The surface covered by the binder lay mainly on the strands and loops of a ubiquitin-like protein from Gelria sp. Kuro-4, combining hydrophobic side chains with charged neighbors and a glycine-rich tail. All structures described here, and all gains, losses and unchanged results, were estimated by computation rather than measured.

The target, possibly one domain of a longer protein: MDKRSVNVKFLGEFRDLAGTEQMMVVLESRHTLRDLIHQLCKCVPMLQTLLLKPREEGLAPFSMILNGKEVYSLGDLSQIVPDGSEVTFFFWGVGG

The starting 72-residue minibinder: MRRRRRRVAFSRSVRRYARALLFGALRGRQRLTREDMQESVEEVRRMGYPEEAEYFYDFQLDFLRAFGLFLP

Predicted complex (target, then binder):
Amino acid sequence: MDKRSVNVKFLGEFRDLAGTEQMMVVLESRHTLRDLIHQLCKCVPMLQTLLLKPREEGLAPFSMILNGKEVYSLGDLSQIVPDGSEVTFFFWGVGG
Amino acid sequence: MRRRRRRVAFSRSVRRYARALLFGALRGRQRLTREDMQESVEEVRRMGYPEEAEYFYDFQLDFLRAFGLFLP
Repeated sequence: MDKRSVNVKFLGEFRDLAGTEQMMVVLESRHTLRDLIHQLCKCVPMLQTLLLKPREEGLAPFSMILNGKEVYSLGDLSQIVPDGSEVTFFFWGVGG
Repeated sequence: MRRRRRRVAFSRSVRRYARALLFGALRGRQRLTREDMQESVEEVRRMGYPEEAEYFYDFQLDFLRAFGLFLP
């Protein structure tokens, strides 16, 4: 009843690491972007290599798009993810 | 054989260009054609990043298809 569902989509390297183009993530309590990232790391440990990767030369290695709007600063991680939201992850680069 | 997978992060200049291009299209709901996309690949090459240009078409395609902005 208090569970919140987030539809997460993966592009590029995120898709390759996750092994899927999308997944539903359930957040049990507070549902900030930070909470979403932590839950993703628990559900799909391989994503840690991108989600927890430190900035290089001041550049974040990936971006998130929340309901069609880009969010990518550390301050934005406290942003609330509404129930039923779509969050897309993509890497600024490619493999191969 | 070159089958070792590795992540190739775009340089700062290419990321800035790509960001302006793709998020501009997303914000404006502008669909891009194959010709538009090839033109942007050539621009990345002209900026001095031929290796990154090799990947730029597929990178764009992923983004544009995810948001319904590719006009085939």

The binder's first and third helices faced target Leu11, Ile65, Phe90 and Trp92, while its N-terminal loop ran along the target's tail. A script chose the mutations. Each candidate was made from, and compared with, the best design up to that point, called the parent sequence.

## Candidate 1: position 20

The first candidate carried arginine in place of Ala20, a residue in the binder's first helix with no steady target contact. Predicted affinity rose, and this became the parent sequence. Arg20 made no steady contact either. Neighboring Arg19 gained packing against target Glu70, while binder Phe23 and Phe63 lost theirs against target Trp92 and Phe90, respectively. These shifts did not clearly explain the gain.

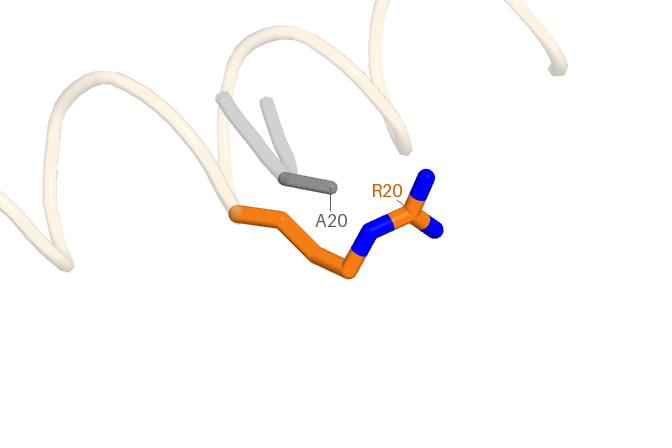
Arginine in place of binder Ala20, with the old side chain gray and the new one orange; target residues, blue in the close-ups, are too distant to appear here. Each close-up shows one of several predicted models, with close polar atoms joined by dashes; only those that persist from model to model count as bonds in the text.

## Candidate 2: position 4

Histidine was put in place of Arg4, which lay in the binder's N-terminal loop without lasting contact with the target. The candidate scored level with the parent sequence and was not kept. His4 was equally detached, suggesting that this positive charge mattered little.

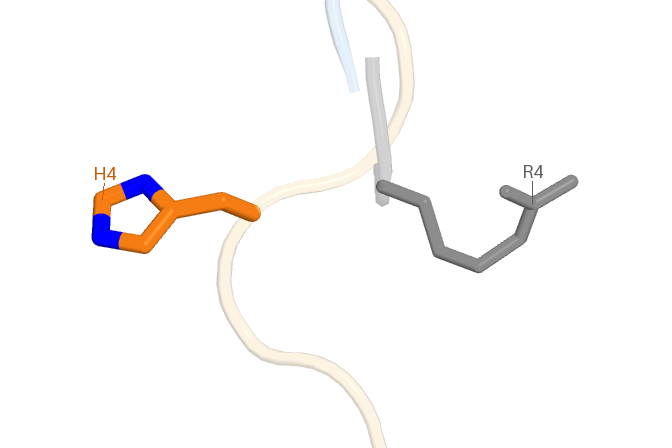
Histidine in place of binder Arg4, with the old binder overlaid on the new pose and no target residue near enough to draw.

## Candidate 3: positions 6, 15 and 18

This binder had glutamate in place of Arg6, aspartate in place of Arg15 and threonine in place of Ala18. Arg6 had grazed target Gly96 from the loop. In the first helix, Arg15 had rested on target Leu59 and Trp92 and hydrogen-bonded to the Ala60 backbone, while Ala18 had lain against Trp92.

The predicted loss was large. Thr18 still met Trp92, but Asp15 only brushed it, Glu6 had no steady partner, and binder Phe10 lost its backbone hydrogen bond to Trp92. Aspartate lacks arginine's reach and hydrogen-bond donors, making position 15 a plausible but unisolated cause.

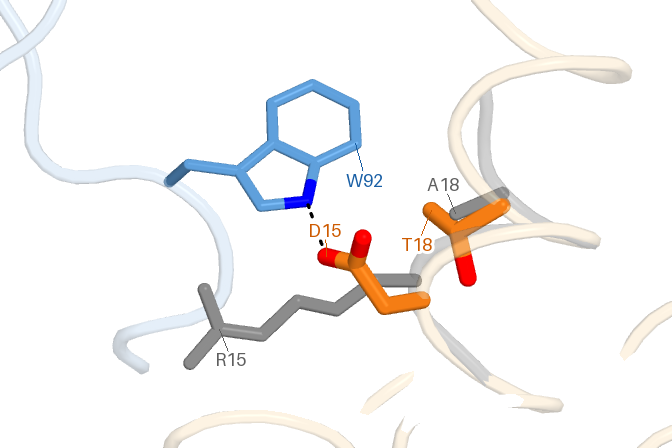
Aspartate and threonine in place of binder Arg15 and Ala18 beside target Trp92, with the old binder overlaid on the new pose.

## Candidate 4: position 62

In the binder's third helix, glutamate stood in place of Asp62, which had formed a salt bridge with target Arg15 and a hydrogen bond to the target's Gly12 backbone. The modelled interaction got weaker. Glu62 preserved both bonds and added packing on target Leu11, so its contacts offered no explanation. The longer side chain may have reached the same partners less comfortably.

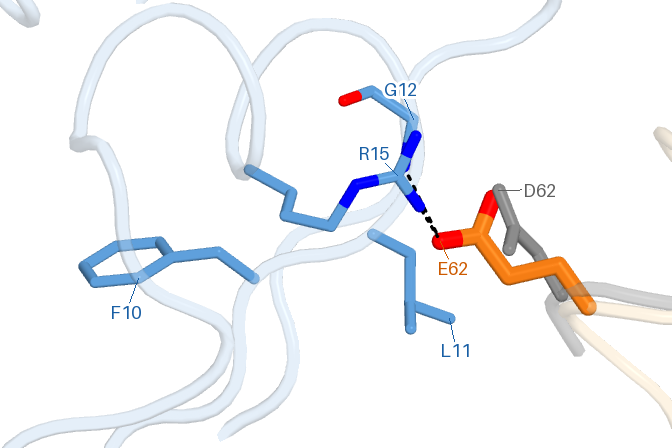
Glutamate in place of binder Asp62, near target Leu11, Gly12 and Arg15.

## Candidate 5: position 9

The binder's loop received tyrosine in place of Ala9, which had only skimmed target Trp92 and Gly93. Predicted affinity held steady, and the parent sequence stayed. Tyr9 hydrogen-bonded to target Lys53 and packed against Lys53, Glu56 and Phe91. Evidently there was room for a ring, but the added contacts brought no net benefit.

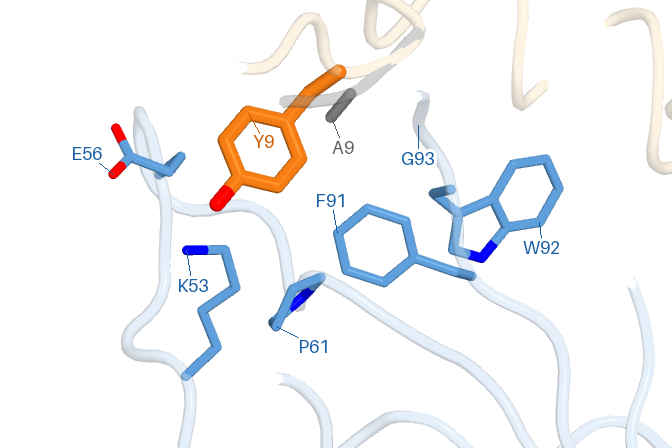
Tyrosine in place of binder Ala9, with target Lys53, Glu56, Phe91 and Trp92.

## Candidate 6: position 66

Tryptophan was introduced in place of Ala66, a third-helix binder residue that had touched target Leu11 and made a backbone hydrogen bond to target Lys9. The candidate scored far below the parent sequence. Trp66 spread across target Lys9, Leu11 and Glu21 but lost the hydrogen bond, and binder Phe63 and Phe67 came away from target Ile65 and Thr88, respectively. The bulky ring probably kept the helix from seating closely.

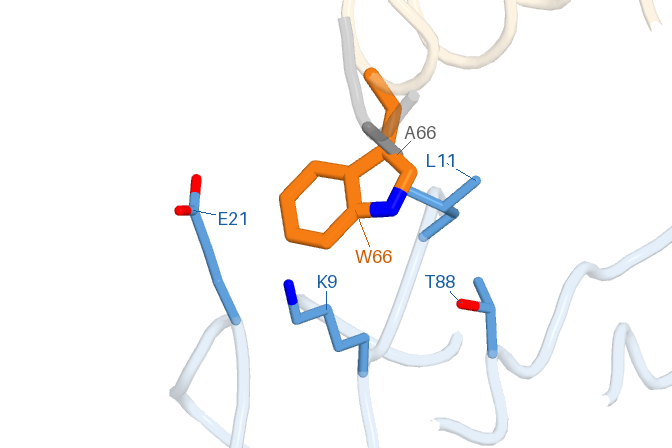
Tryptophan in place of binder Ala66, among target Lys9, Leu11, Glu21 and Thr88.

## Candidate 7: position 23

The next mutation put arginine in place of Phe23, whose ring extended from the binder's first helix to target Ile65, Glu70 and Phe90. Predicted affinity fell sharply. Arg23 formed a salt bridge with Glu70 but left both hydrophobic partners, and binder Arg19 stopped packing on Glu70. An ion pair was apparently a poor exchange for covering this nonpolar patch.

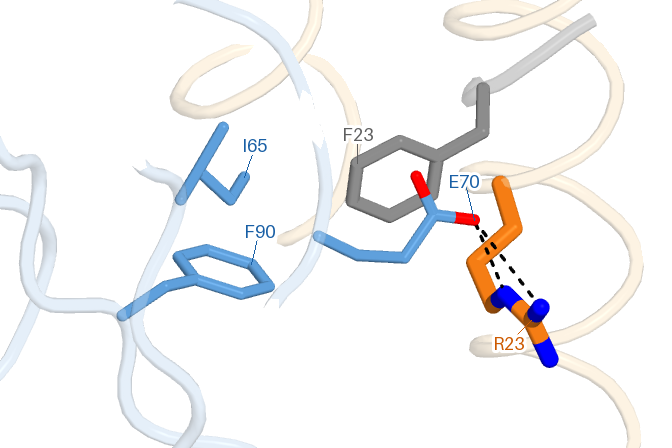
Arginine in place of binder Phe23, facing target Ile65, Glu70 and Phe90.

## Candidate 8: position 7

Here the binder had glutamine in place of Arg7, a loop residue in faint contact with target Val94 and Gly95. The mutation was computed to be neutral and was not retained. Gln7 settled against Gly95, and the charge at this position seemed dispensable.

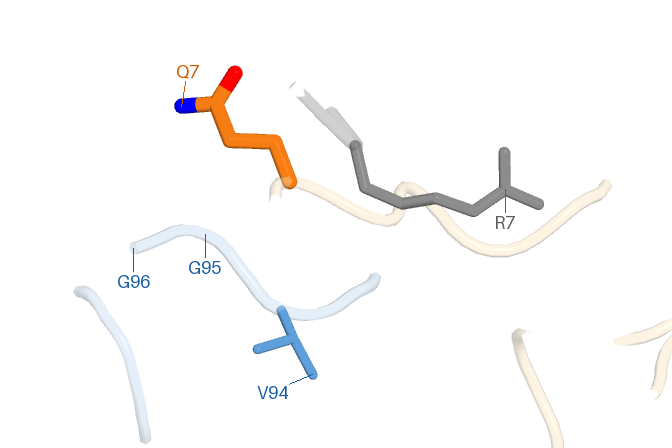
Glutamine in place of binder Arg7, beside target Val94, Gly95 and Gly96.

## Candidate 9: position 10

Asparagine was tried in place of Phe10, a binder loop residue that had lain on target Trp92 and Gly93 and shared a backbone hydrogen bond with Trp92. A predicted loss followed. Asn10 scarcely reached either residue, the hydrogen bond disappeared and the pose shifted, with binder Arg12 and Arg15 leaving target Leu59. The ring had probably held the loop where the two backbones could pair.

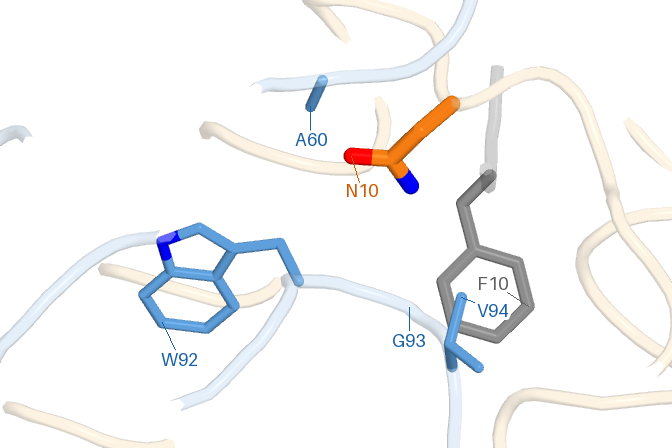
Asparagine in place of binder Phe10, near target Ala60, Trp92, Gly93 and Val94.

## Candidate 10: positions 8, 23 and 59

Three binder mutations came together: isoleucine in place of Val8, and tyrosine in place of both Phe23 and Phe59. Val8 had lightly touched target residues Phe91 to Gly93 from the loop. Phe23 had covered target Ile65, Glu70 and Phe90, and Phe59, in the third helix, had covered Phe90 and Trp92.

The modelled interaction got much weaker. Ile8 paired its backbone with target Val94. Tyr23 hydrogen-bonded to target Ser63 and exchanged Phe90 for Trp92, while Tyr59 hydrogen-bonded to the target's Phe91 backbone and left Trp92. The hydroxyls may have drawn the rings out of favorable positions, although no mutation could be blamed individually.

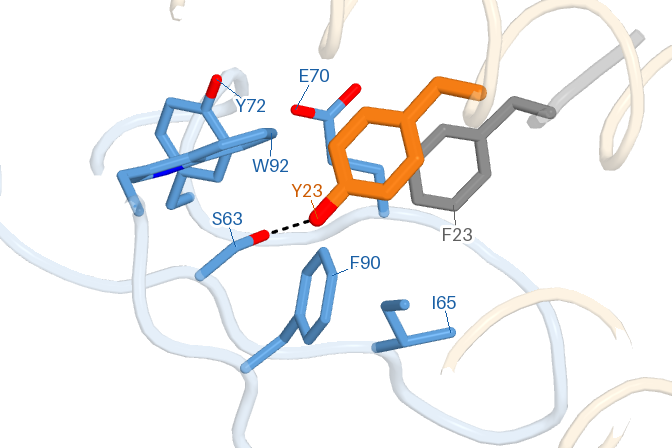
Tyrosine in place of binder Phe23, with target Ser63, Ile65, Glu70, Phe90 and Trp92.

## Candidate 11: positions 9, 59 and 67

This binder combined glycine in place of Ala9 with leucine in place of both Phe59 and Phe67. Ala9 had been marginal to the interface, Phe59 had met target Phe90 and Trp92, and Phe67, in the third helix, had met target Ile65 and Thr88.

It scored below the parent sequence. Gly9 remained marginal and Leu59 kept both partners, but Leu67 reached only Ile65, and binder Arg15 lost target Leu59 and Ala60. Smaller hydrophobic side chains, a more flexible loop, or both could have been responsible.

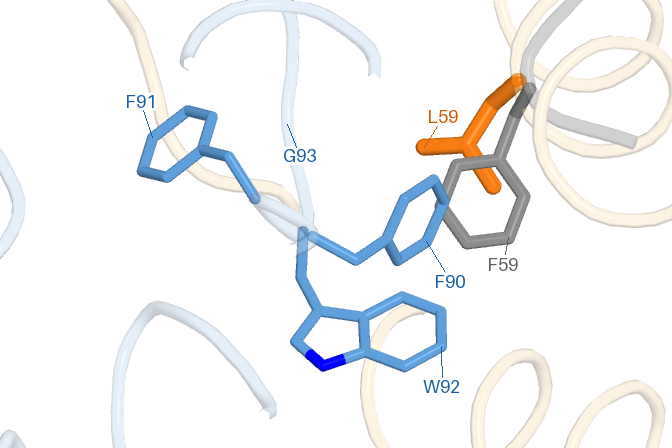
Leucine in place of binder Phe59, against target Phe90, Phe91, Trp92 and Gly93.

## Candidate 12: position 67

Methionine alone was put in place of binder Phe67, the ring lying on target Ile65 and Thr88. The mutation was computed to be unfavorable. Met67 touched the same two residues, so no missing contact accounted for the result. A flat, rigid ring may have fitted better than a flexible chain.

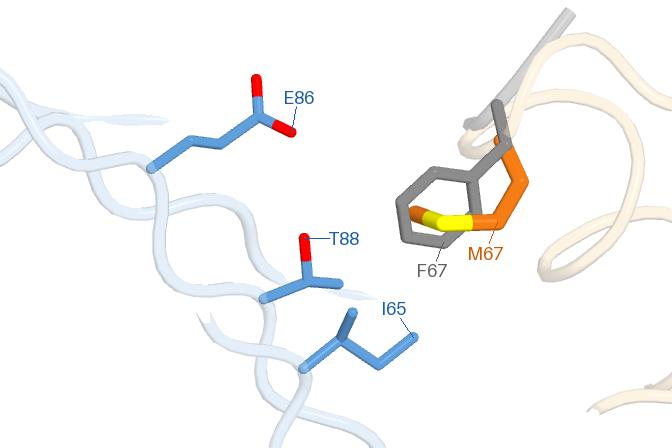
Methionine in place of binder Phe67, near target Ile65, Glu86 and Thr88.

## Candidate 13: positions 7, 59 and 67

The binder received glutamine in place of Arg7, tyrosine in place of Phe59 and tryptophan in place of Phe67. The original residues had, respectively, grazed the target's tail, packed on Phe90 and Trp92, and packed on Ile65 and Thr88.

Predicted affinity fell. Gln7 moved to target Glu13, Thr49, Leu50 and Phe91, and Trp67 added target Leu11. Tyr59 again bonded to the target's Phe91 backbone, this time losing both aromatic partners. Since Gln7 alone had been neutral, the ring mutations were the likelier causes.

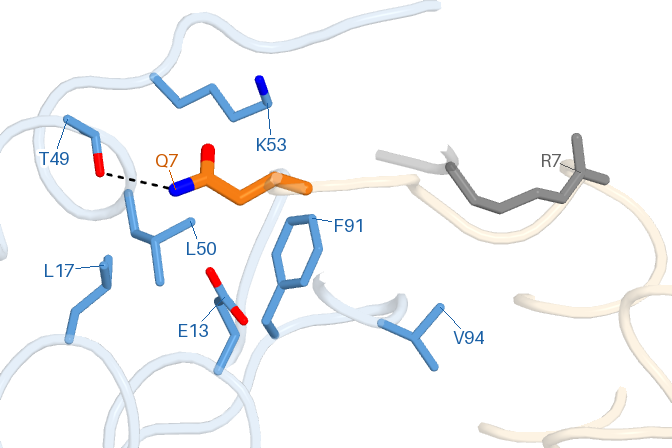
Glutamine in place of binder Arg7 near target Glu13, Thr49, Leu50 and Phe91, with the old binder overlaid on the new pose.

## Candidate 14: positions 4, 55 and 66

This binder carried histidine in place of Arg4, alanine in place of Tyr55 and serine in place of Ala66. Arg4 had no steady partner. In the third helix, Tyr55 had leaned on target Val94, and Ala66 had contacted target Leu11 and Lys9.

The result was a predicted gain, and all three mutations passed into the new parent sequence. His4 stayed detached, and Ala55 still reached Val94. Ser66 no longer packed on Leu11 but added a hydrogen bond to Lys9 alongside the backbone one. Given the earlier neutrality of His4, the gain probably arose at position 55, 66 or both.

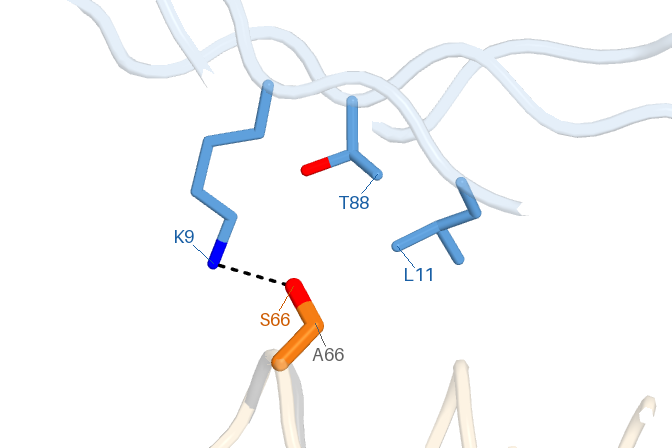
Serine in place of binder Ala66, beside target Lys9, Leu11 and Thr88.

## Candidate 15: position 23

Leucine was tested in place of binder Phe23, which still spanned target Ile65, Glu70 and Phe90. The candidate scored below the new parent sequence. Leu23 packed on target Glu70 and Trp92 but, like arginine, missed Ile65 and Phe90. Hydrophobicity alone seemed insufficient without the ring's size and shape.

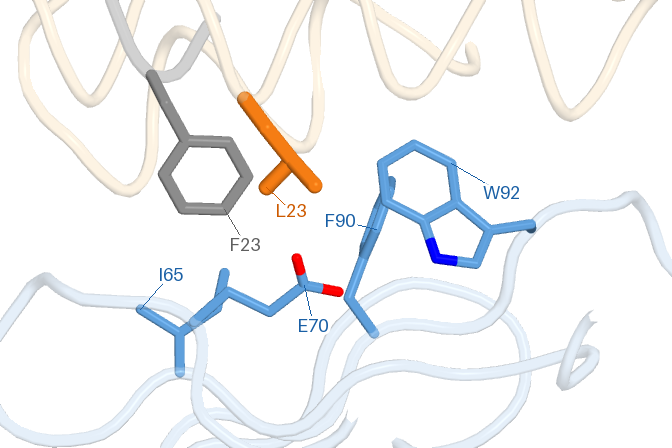
Leucine in place of binder Phe23, with target Ile65, Glu70, Phe90 and Trp92.

## Candidate 16: position 59

Glutamate was put in place of binder Phe59, the partner of target Phe90 and Trp92. This was computed to be strongly unfavorable. Glu59 made only glancing contact with target Phe91 and Gly93, the pose shifted, and binder Val8 and Phe10 lost their backbone hydrogen bonds to the target's tail. A carboxylate is costly to bury among aromatic rings, which probably unsettled the adjoining loop as well.

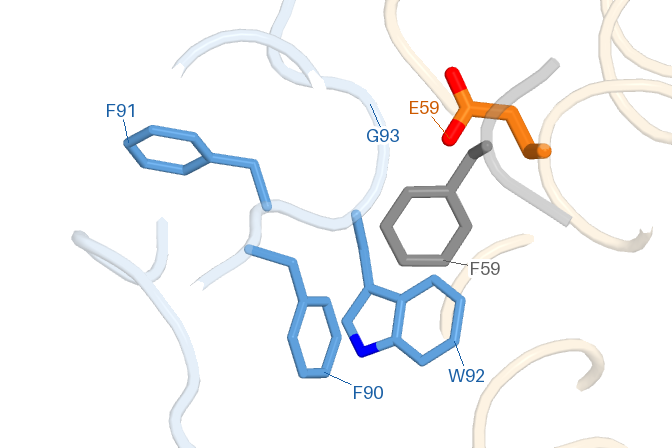
Glutamate in place of binder Phe59, near target Phe90, Phe91, Trp92 and Gly93.

## Candidate 17: position 9

The loop was given isoleucine in place of binder Ala9, which lay just within reach of target Trp92 and Gly93. The modelled interaction was essentially unchanged, and the parent sequence stood. Ile9 only brushed these residues and Phe91. As with tyrosine, the position appeared tolerant of extra bulk.

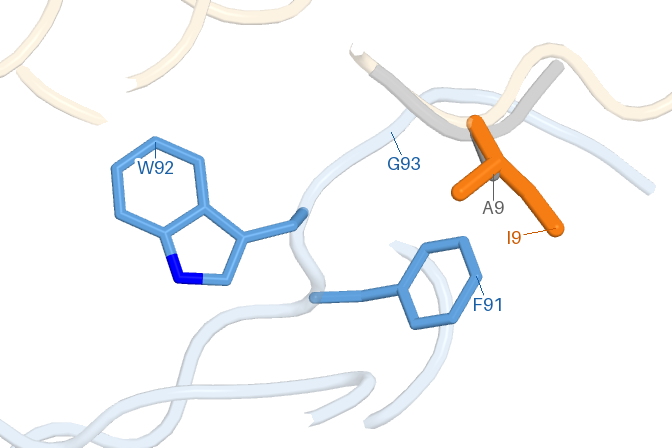
Isoleucine in place of binder Ala9, beside target Phe91, Trp92 and Gly93.

## Candidate 18: positions 12, 19 and 59

This binder had histidine in place of Arg12, glutamine in place of Arg19 and asparagine in place of Phe59. From the first helix, Arg12 had touched target Leu59 and hydrogen-bonded to the Glu57 backbone, while Arg19 had formed a salt bridge with target Glu70 and packed on Tyr72 and Trp92. Phe59 had rested on target Phe90 and Trp92.

Predicted affinity declined. His12 retained only Leu59, and Gln19 kept Trp92 but traded the salt bridge for a hydrogen bond to target Ser63. Asn59 kept Phe90 and bonded to the target's Phe91 backbone, but lost Trp92. Each mutation gave something up, and their effects could not be separated.

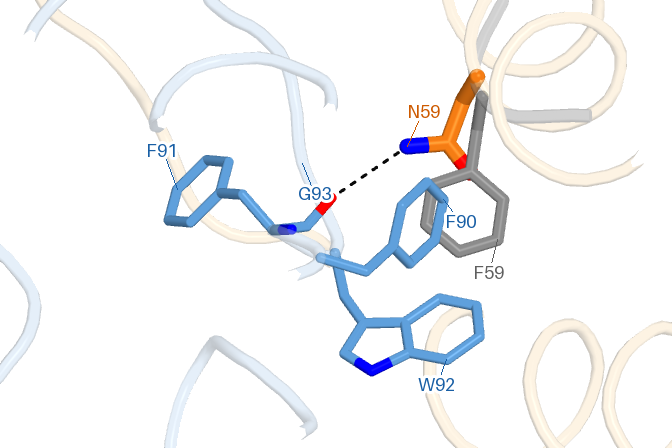
Asparagine in place of binder Phe59, with target Phe90, Phe91, Trp92 and Gly93.

## Candidate 19: positions 4, 32 and 66

The binder took arginine in place of His4, phenylalanine in place of Leu32 and leucine in place of Ser66. Of the old residues, only Ser66 had steadily engaged the target, through hydrogen bonds to Lys9.

The combination produced a predicted loss. Arg4 and Phe32 stayed off the interface, while Leu66 packed on target Lys9 and Leu11 without either hydrogen bond. Together with the tryptophan result, this suggested a preference for a small residue at position 66, though Phe32 could have affected the binder's own fold.

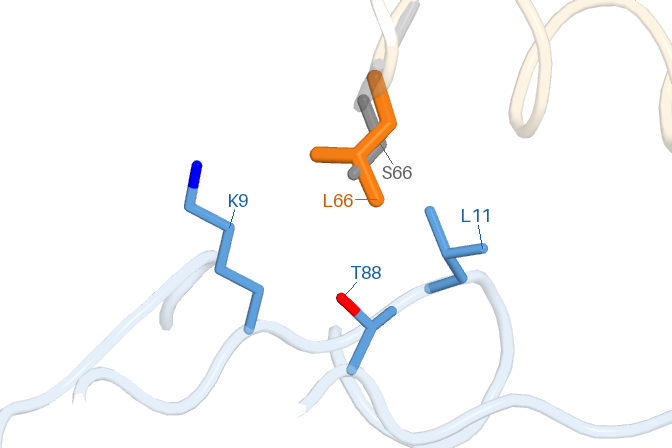
Leucine in place of binder Ser66, against target Lys9, Leu11 and Thr88.

## The resulting design

Candidate 14 was the best overall. Carrying His4, Arg20, Ala55 and Ser66, it scored far above the starting design, and its interface was predicted with confidence.

Its sequence: MRRHRRRVAFSRSVRRYARRLLFGALRGRQRLTREDMQESVEEVRRMGYPEEAEAFYDFQLDFLRSFGLFLP

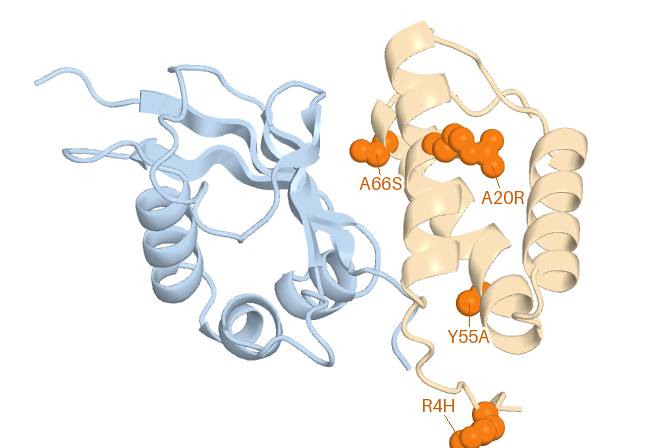
The final complex, with the target pale blue, the binder pale orange and side chains that differ from the start as orange spheres.

The predictions favored phenylalanine at four binder positions: 10 against target Trp92 and Gly93, 23 against Ile65 and Phe90, 59 against Phe90 and Trp92, and 67 against Ile65. Every single mutation at these positions lowered predicted affinity, most severely when a charge was placed at 23 or 59. Combinations containing tyrosine or tryptophan there also fared worse.

Around this core, the predictions favored the shorter acid, aspartate, at binder position 62, facing target Arg15 and Gly12, and a small residue such as serine at 66, near target Lys9. They also supported keeping the loop's backbone pairing with target Trp92 and Val94. Binder arginines 12, 15 and 19, reaching target Glu57, Ala60 and Glu70, appeared worth preserving, although they were mutated only in combinations. Arg20 was favored for reasons that remained unclear, alanine sufficed at 55, and positions 4, 7 and 9 tolerated change. Above all, the predictions argued against charge on the hydrophobic patch, bulk at position 66, and giving up aromatic packing for a new polar bond.